Engineer: The target is penicillin-insensitive murein endopeptidase from Paracidovorax: MRGGQYCHPHLLNFLLAAGRKWALMDHRRFGVGNISLAGGATFSPHHSHRNGLQVDIRPLRKDGRQLPVKHGSPDCDRQATARLVACFQSTGMVRAVFFNDGRIPRVHPIAGHDDHLHIEVHG

The starting design is an 84-residue minibinder: DEEEKENEDMVKLFLASKKFFKKNNMDTKAVLKAAAAGGASSSSKEGRDYRSFEKFAKKFLKKRGMKFNKKTALFMIALLAILA

Co-folded model of the target and the binder:
């Protein structure tokens, strides 16, 4: 496993499907393309990521930069992040989305998820 | 259904791309950096490597009735850099 990142085939399928769908919707890339997110061990509870079915995704910034942002920051583009969540959900592969902004449809707000979306796909 | 087939073909492209980068001794992180920074048209090795991959991916997708998208290609290279 590379850096504690197991990628179950179902997660790979989700990432590719979501990435393809998103590329048709927005000029901004979501954070999986930023190698700095590969330090996920720093940003995620490790035991919740051990089955290879979860991934952390950075919320979108209004300026389009690949930098950290919290849901309450004026730099966070809530509308675009909501569209990103809708994109993920439209794959039909998502079991859960955790993100601490209850104004976004189809996420579950949970403490510790201010600056990333935690996506879990069906096993 | 058609969407499920396209998703399967994208997984096949990912696996084929992993082999393509290895066979051609291409540095995924360097190629991604060059292509993302607008250097895909440059004469650098990384620029040439990206264009070679782009041609491969376009041919792969065309055979399967799918359109090439540069953002999708960049995303795929980013995944290769993370997962490979």
């Amino acid at each position: 496993m590379r850096g504690g990142q197991y990628c179950h085939p179902h997660l790979l399928n989700f990432l590719l499907a979501a990435g393809r769908k998103w590329a048709l919707m927005d000029h901004r890339r979501f954070g999986v393309g930023n190698i700095s997110l590969a330090g996920g061990a720093t940003f995620s509870p490790h035991h919740s990521h051990r089955n290879g079915l979860q991934v952390d995704i950075r919320p979108l910034r209004k300026d389009g930069r690949q930098l950290p942002v919290k849901h309450g920051s004026p730099d966070c583009d809530r509308q675009a992040t909501a569209r990103l969540v809708a994109c993920f959900q439209s794959t039909g592969m998502v079991r859960a989305v955790f993100f601490n902004d209850g104004r976004i449809p189809r996420v579950h707000p949970i403490a510790g998820h201010d600056d990333h979306l935690h996506i879990e796909v069906h096993g | 259904d058609e969407e499920e087939k396209e998703n399967e073909d994208m997984v096949k492209l990912f696996l084929a791309s992993k082999k393509f980068f290895k066979k051609n001794n291409m540095d995924t992180k360097a190629v991604l950096k060059a292509a993302a920074a607008g250097g895909a048209s440059s004469s650098s090795k990384e620029g040439r490597d990206y264009r070679s991959f782009e041609k491969f991916a376009k041919k792969f997708l065309k055979k399967r009735g799918m359109k090439f998208n540069k953002k999708t290609a960049l995303f795929m290279i980013a995944l290769l850099a993370i997962l490979a």

What does the site look like?

Analyst: It centres on a target helix running from about Leu12 to Leu24, with loops alongside. The binder's helix 1 meets Leu12, Asn13, Leu16, Arg20 and Lys21. Its helix 4 spans that same helix and the loop residues Cys7, Phe30 and Val32. All structures and binding effects here are computed predictions, not measurements.

Engineer: The first candidate has A30K in helix 2 and I82Q in helix 4. What happens?

Analyst: Predicted affinity increases, making this the running best. Position 30 has no consistent target contact either way. Binder Ile82 rests on target Val32, whereas glutamine brushes Val32, Gly33 and Asn34. A polar side chain may suit that loop, but neither mutation is isolated.

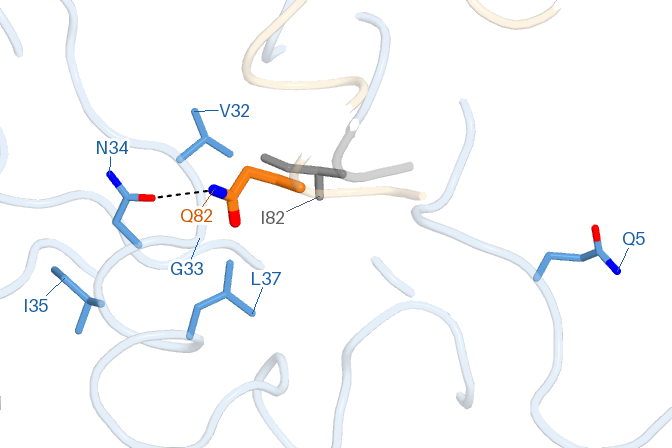
I82Q near target Val32, Gly33 and Asn34, with the old side chain gray, the new one orange and target residues blue. Here and below, any dashes link polar atoms that lie close in one sampled model; the discussion ignores those that don't recur across predictions.

Engineer: What about E8K in helix 1 with Q82D?

Analyst: Predicted affinity holds level, so the running best stays. Position 8 remains out of contact, and binder Asp82 grazes target Arg2 and Val32. Elsewhere, binder Glu6 reaches target Arg20 and binder Ala84 forms a backbone hydrogen bond with target Gly3, without net benefit.

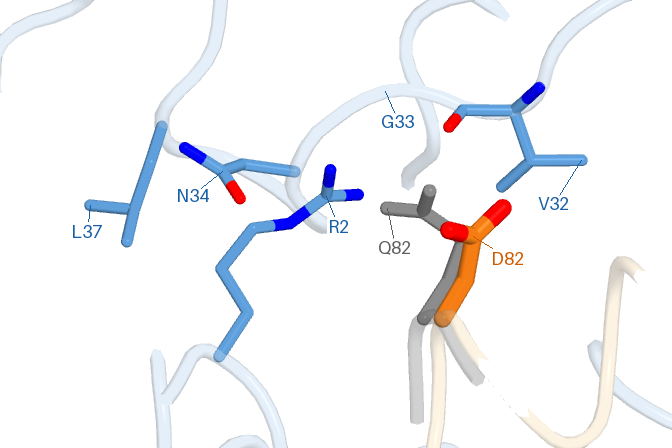
Q82D near target Arg2 and Val32.

Engineer: And V11W, in helix 1?

Analyst: Predicted affinity falls sharply. Binder Val11 fits against target Asn13 and Leu16, while the tryptophan candidate cannot be placed reliably. The large ring probably lacks room between the helices.

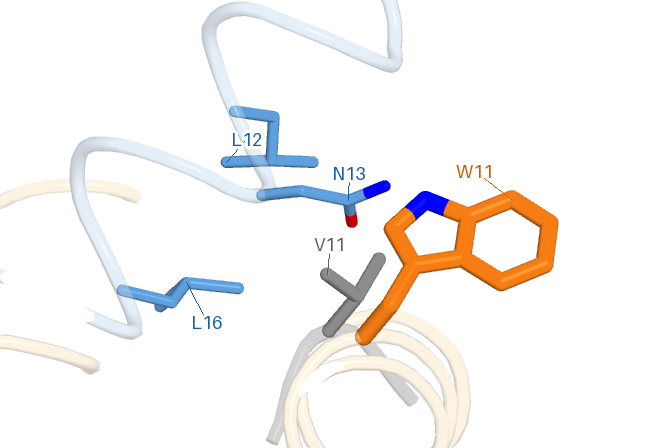
V11W beside target Leu12, Asn13 and Leu16.

Engineer: How do K71E and F75A, both in helix 4, fare?

Analyst: There is a large decrease in predicted affinity, and the binding arrangement becomes uncertain. Binder Lys71 lies against target Ala23 and His27, hydrogen-bonding to Ala23's backbone. Binder Phe75 covers target Leu15, Gly19, Phe30 and Val32. Reversing the charge or removing the ring could each be responsible.

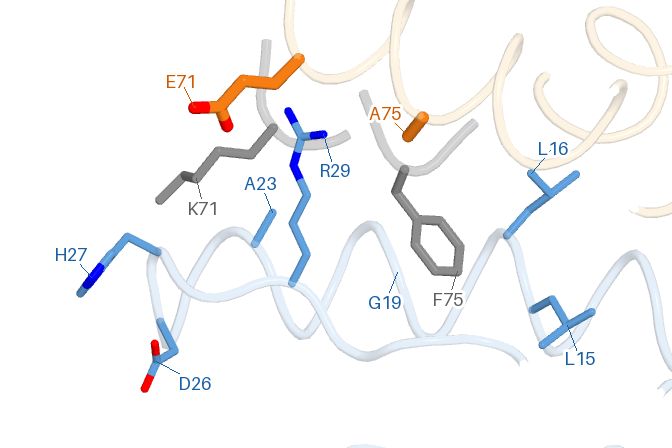
K71E and F75A with target Leu15, Gly19, Ala23 and His27.

Engineer: Suppose L74H comes with F75G?

Analyst: Predicted affinity falls steeply, with no dependable model of the complex. Binder Leu74 only skims target Arg29, but glycine at 75 removes a broad hydrophobic contact and may weaken the helix. Their effects cannot be separated.

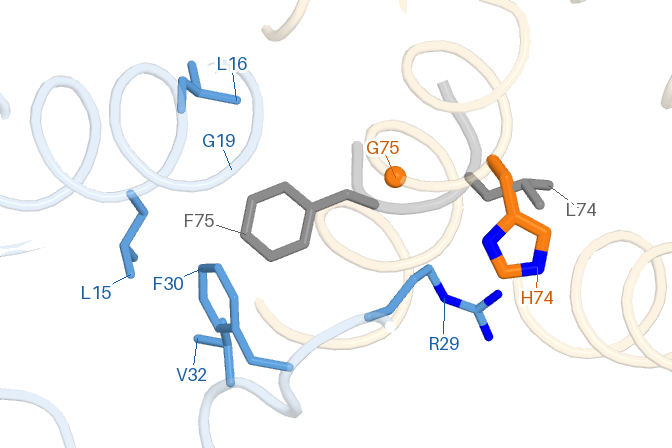
F75G and L74H, laid onto the earlier design's pose, near target Gly19, Arg29 and Phe30.

Engineer: What does F75T do alone?

Analyst: It brings a large fall in predicted affinity. Threonine keeps none of the ring's contacts, and binder Met76 meets target Leu16 while binder Val11 loses it. Target Gly19, lacking a side chain, probably leaves a hollow that phenylalanine fills and threonine cannot.

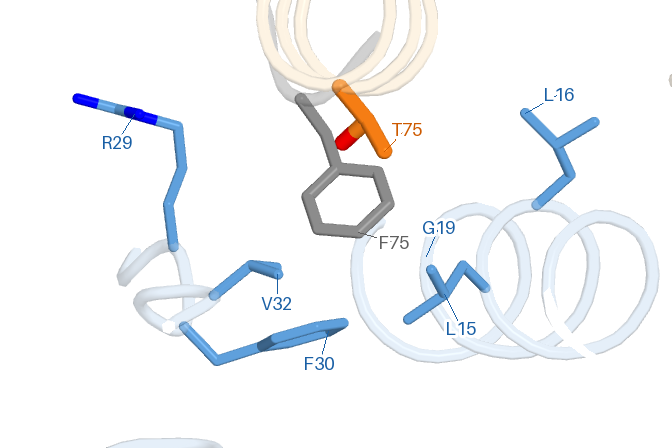
F75T facing target Leu15, Gly19, Phe30 and Val32.

Engineer: What about M66Q in a loop, with L83F in helix 4?

Analyst: Predicted affinity decreases greatly. Binder position 66 loses target Arg20, while Phe83 extends leucine's contact with target Cys7 to Leu15 and Val32. Meanwhile binder Val11, Phe14 and Thr72 each lose a contact, and Glu6, Met10 and Met76 gain one. The interface seems to shift, though either mutation could cause that.

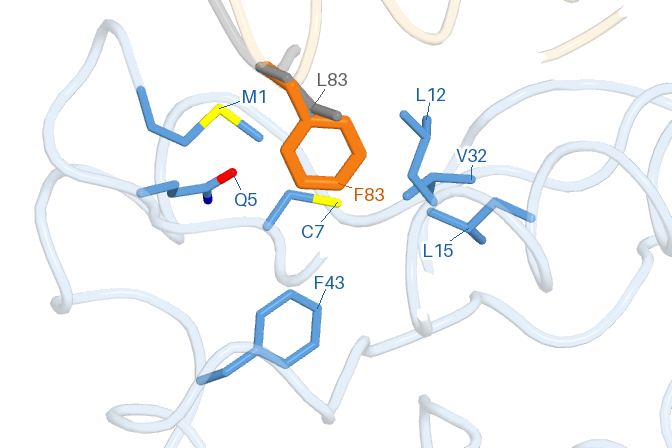
L83F among target Cys7, Leu15 and Val32.

Engineer: And K71R?

Analyst: Predicted affinity rises, and this becomes the running best. Like lysine, binder Arg71 lies against target Ala23 and His27 and hydrogen-bonds to Ala23's backbone. Unchanged contacts don't explain the gain, though arginine's flat tip, rich in hydrogen-bond donors, may suit backbone carbonyls.

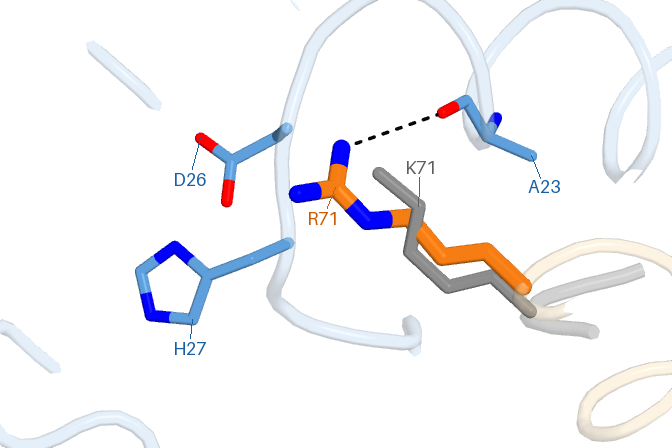
K71R beside target Ala23, Asp26 and His27.

Engineer: How does L79W with L83S, in helix 4, compare?

Analyst: Predicted affinity falls far below the running best, leaving the binder's placement unclear. Binder Leu79 nestles against target Leu15 and Leu16, and binder Leu83 against Cys7 and Ile35. Tryptophan may crowd one hydrophobic patch, or serine may leave the other bare.

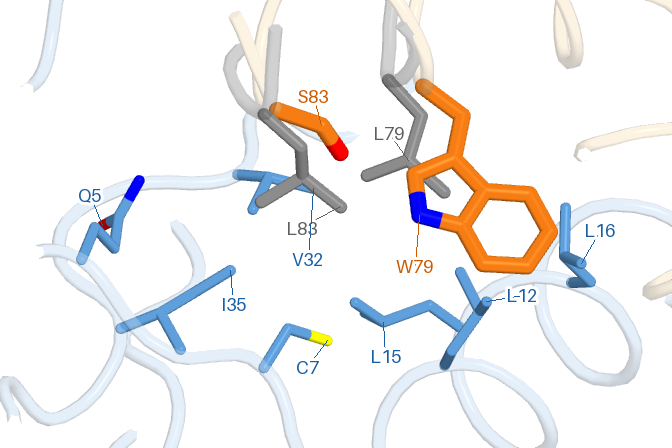
L79W and L83S, laid onto the earlier design's pose, near target Cys7, Leu15, Leu16 and Ile35.

Engineer: What comes of L74E?

Analyst: A large decrease in predicted affinity. Like leucine, glutamate only grazes target Arg29, forming no salt bridge. Binder Thr72 loses target Arg20, while binder Phe75 and Gln82 both lose Val32. Leucine may help hold helix 4 in position, which a nearby opposite charge evidently doesn't replace.

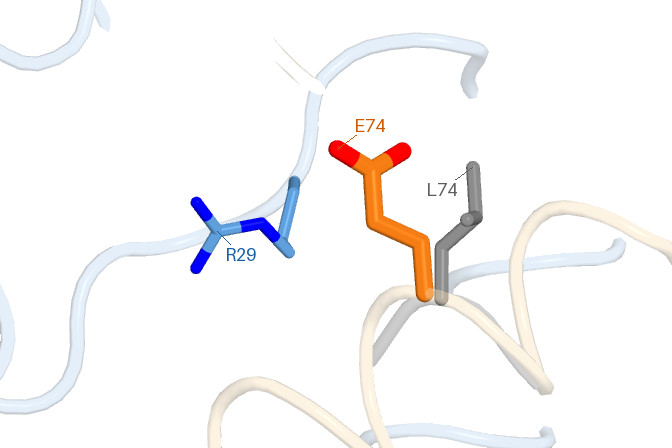
L74E near target Arg29.

Engineer: And L74M with F75M?

Analyst: Predicted affinity falls heavily. Binder Met74 lies closer against target Arg29, but Met75 meets Leu16 and Gly19, giving up Leu15, Phe30 and Val32. Surrounding contacts rearrange too. The missing ring is the likelier cause, given F75T, although this pair cannot prove it.

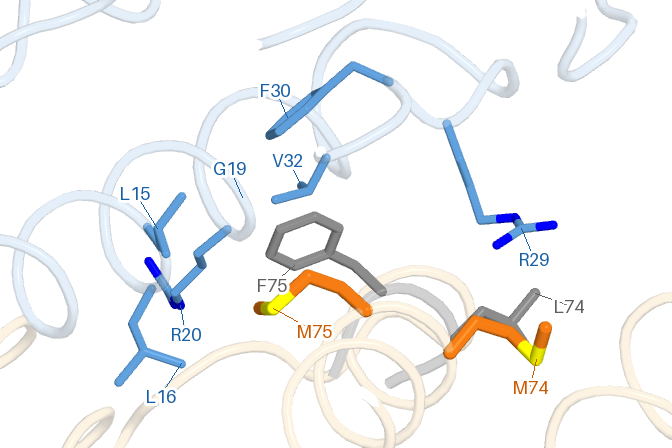
F75M and L74M with target Leu16, Gly19, Arg29 and Phe30.

Engineer: What about A78Q, in helix 4?

Analyst: Predicted affinity increases, giving a new running best. Binder Ala78 scarcely reaches target Arg29. Glutamine hydrogen-bonds to the target's Arg29, Gln66 and Phe30 backbone, although binder Phe75 loses target Leu15. The longer side chain, able to donate and accept hydrogen bonds, seems well matched to this polar spot.

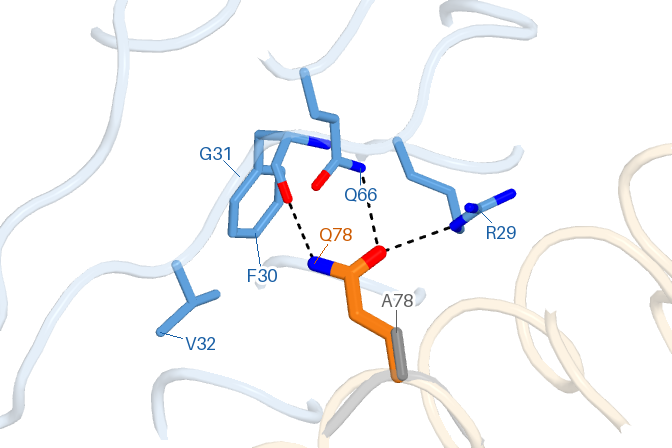
A78Q with target Arg29, Phe30 and Gln66.

Engineer: How about E3Y in helix 1 and A36L in helix 2?

Analyst: Predicted affinity decreases. Binder Leu36 makes fuller contact with target Arg29 than alanine does, but Tyr3 forfeits the salt bridge to target Lys21, and binder Glu6 stops lying against target Arg20. The lost charge pair may outweigh the added packing.

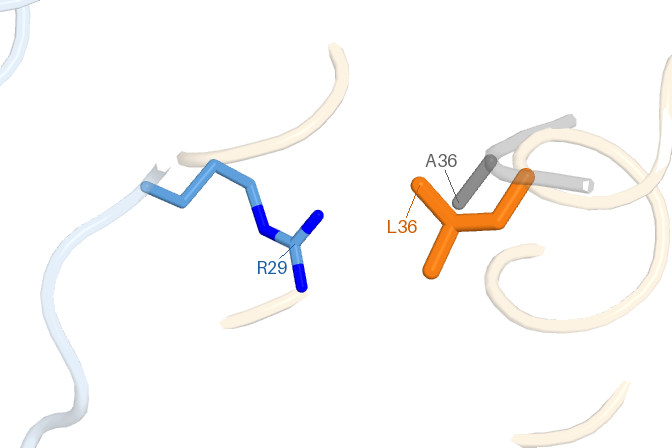
A36L beside target Arg29.

Engineer: And E6P, in helix 1?

Analyst: Predicted affinity falls. In the running best, binder Glu6 lies along target Arg20 and forms a salt bridge with it. Proline makes only glancing contact, carries no charge and may distort the helix.

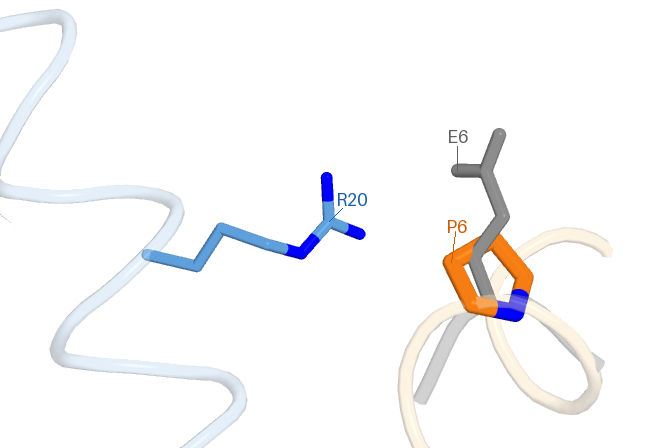
E6P beside target Arg20.

Engineer: What if A36S accompanies M76E in helix 4?

Analyst: Predicted affinity is essentially unchanged, and the running best stands. Binder Ser36 gains a hydrogen bond to target Arg29, while position 76 brushes target Leu16 either way. The bond may add little, or the mutations may cancel.

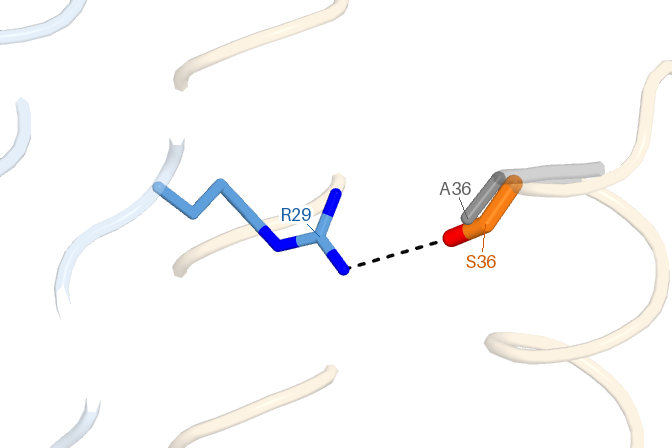
A36S beside target Arg29.

Engineer: What does L74I do?

Analyst: It leaves predicted affinity about the same and is not kept. Isoleucine sits more closely against target Arg29 than leucine. With L74E, this suggests that hydrophobic character matters here more than extra contact.

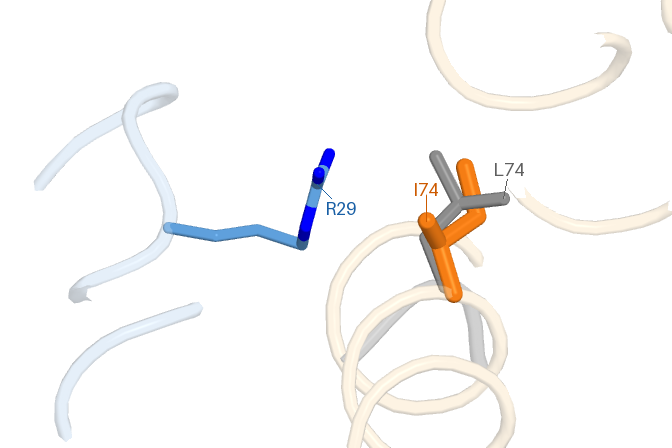
L74I near target Arg29.

Engineer: And N69L, in the loop before helix 4?

Analyst: Predicted affinity decreases. Leucine turns light contact with target Ala23 and Leu24 into firm packing, and binder Met66 and Met76 gain contacts. However, binder Glu6 and Thr72 lose packing with target Arg20, and binder Phe75 loses Val32. The local gain may unsettle the wider fit.

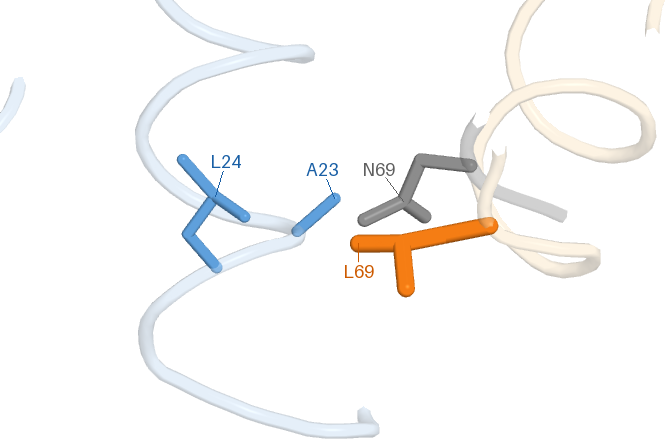
N69L beside target Ala23 and Leu24.

Engineer: How do E3D and F14L, both in helix 1, turn out?

Analyst: Predicted affinity falls. Binder Asp3 keeps the charge but loses the salt bridge to target Lys21, presumably being too short. Binder Leu14 retains phenylalanine's partners, target Leu12 and Leu16, but Glu6, Thr72 and Leu83 each lose packing. Either mutation could contribute.

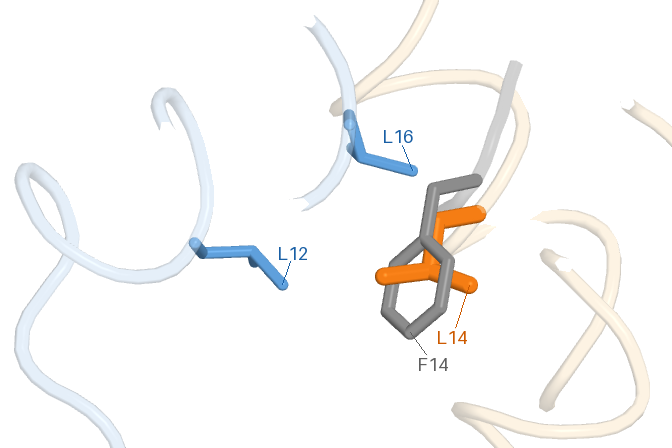
F14L beside target Leu12 and Leu16.

Engineer: What about M66F?

Analyst: It produces a decrease in predicted affinity. In the running best, binder Met66 only skims target Arg20, and phenylalanine does likewise, so the contacts offer no explanation.

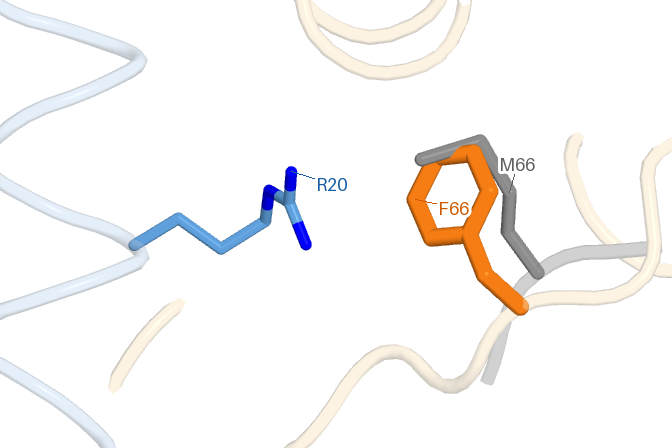
M66F near target Arg20.

Engineer: Which design is best overall?

Analyst: The one carrying A30K, I82Q, K71R and A78Q. Its predicted affinity is far above the start's, and its interface is modelled with confidence. Its sequence is: DEEEKENEDMVKLFLASKKFFKKNNMDTKKVLKAAAAGGASSSSKEGRDYRSFEKFAKKFLKKRGMKFNKRTALFMIQLLAQLA

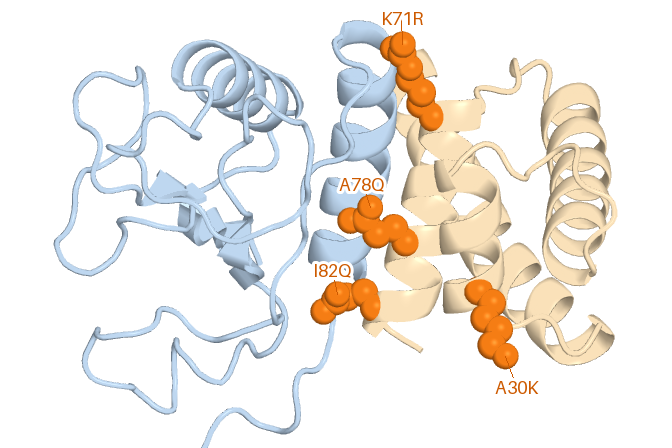
The final complex, target pale blue and binder pale orange, with side chains that differ from the start as orange spheres.

Engineer: So what does this target want from a binder?

Analyst: The predictions favor a hydrophobic centre, with binder Phe75 over target Gly19, Phe30 and Val32, and a compact Val11 against target Asn13 and Leu16. Binder Phe14, Leu79 and Leu83 extend that surface, though none is changed alone. Position 74 suits leucine or isoleucine.

Around the centre, they favor long polar side chains. Binder Glu3 and Glu6 pair with target Lys21 and Arg20, binder Arg71 bonds to the backbone of target Ala23 and Asp26, and binder Gln78 links target Arg29, Phe30 and Gln66. Binder position 82 accepts glutamine or aspartate.

They disfavor losing the ring at 75, tryptophan at 11, glutamate at 74 and proline at 6. Larger hydrophobic residues at loop positions 66 and 69 are also best avoided, and an added contact is no gain if the wider fit suffers.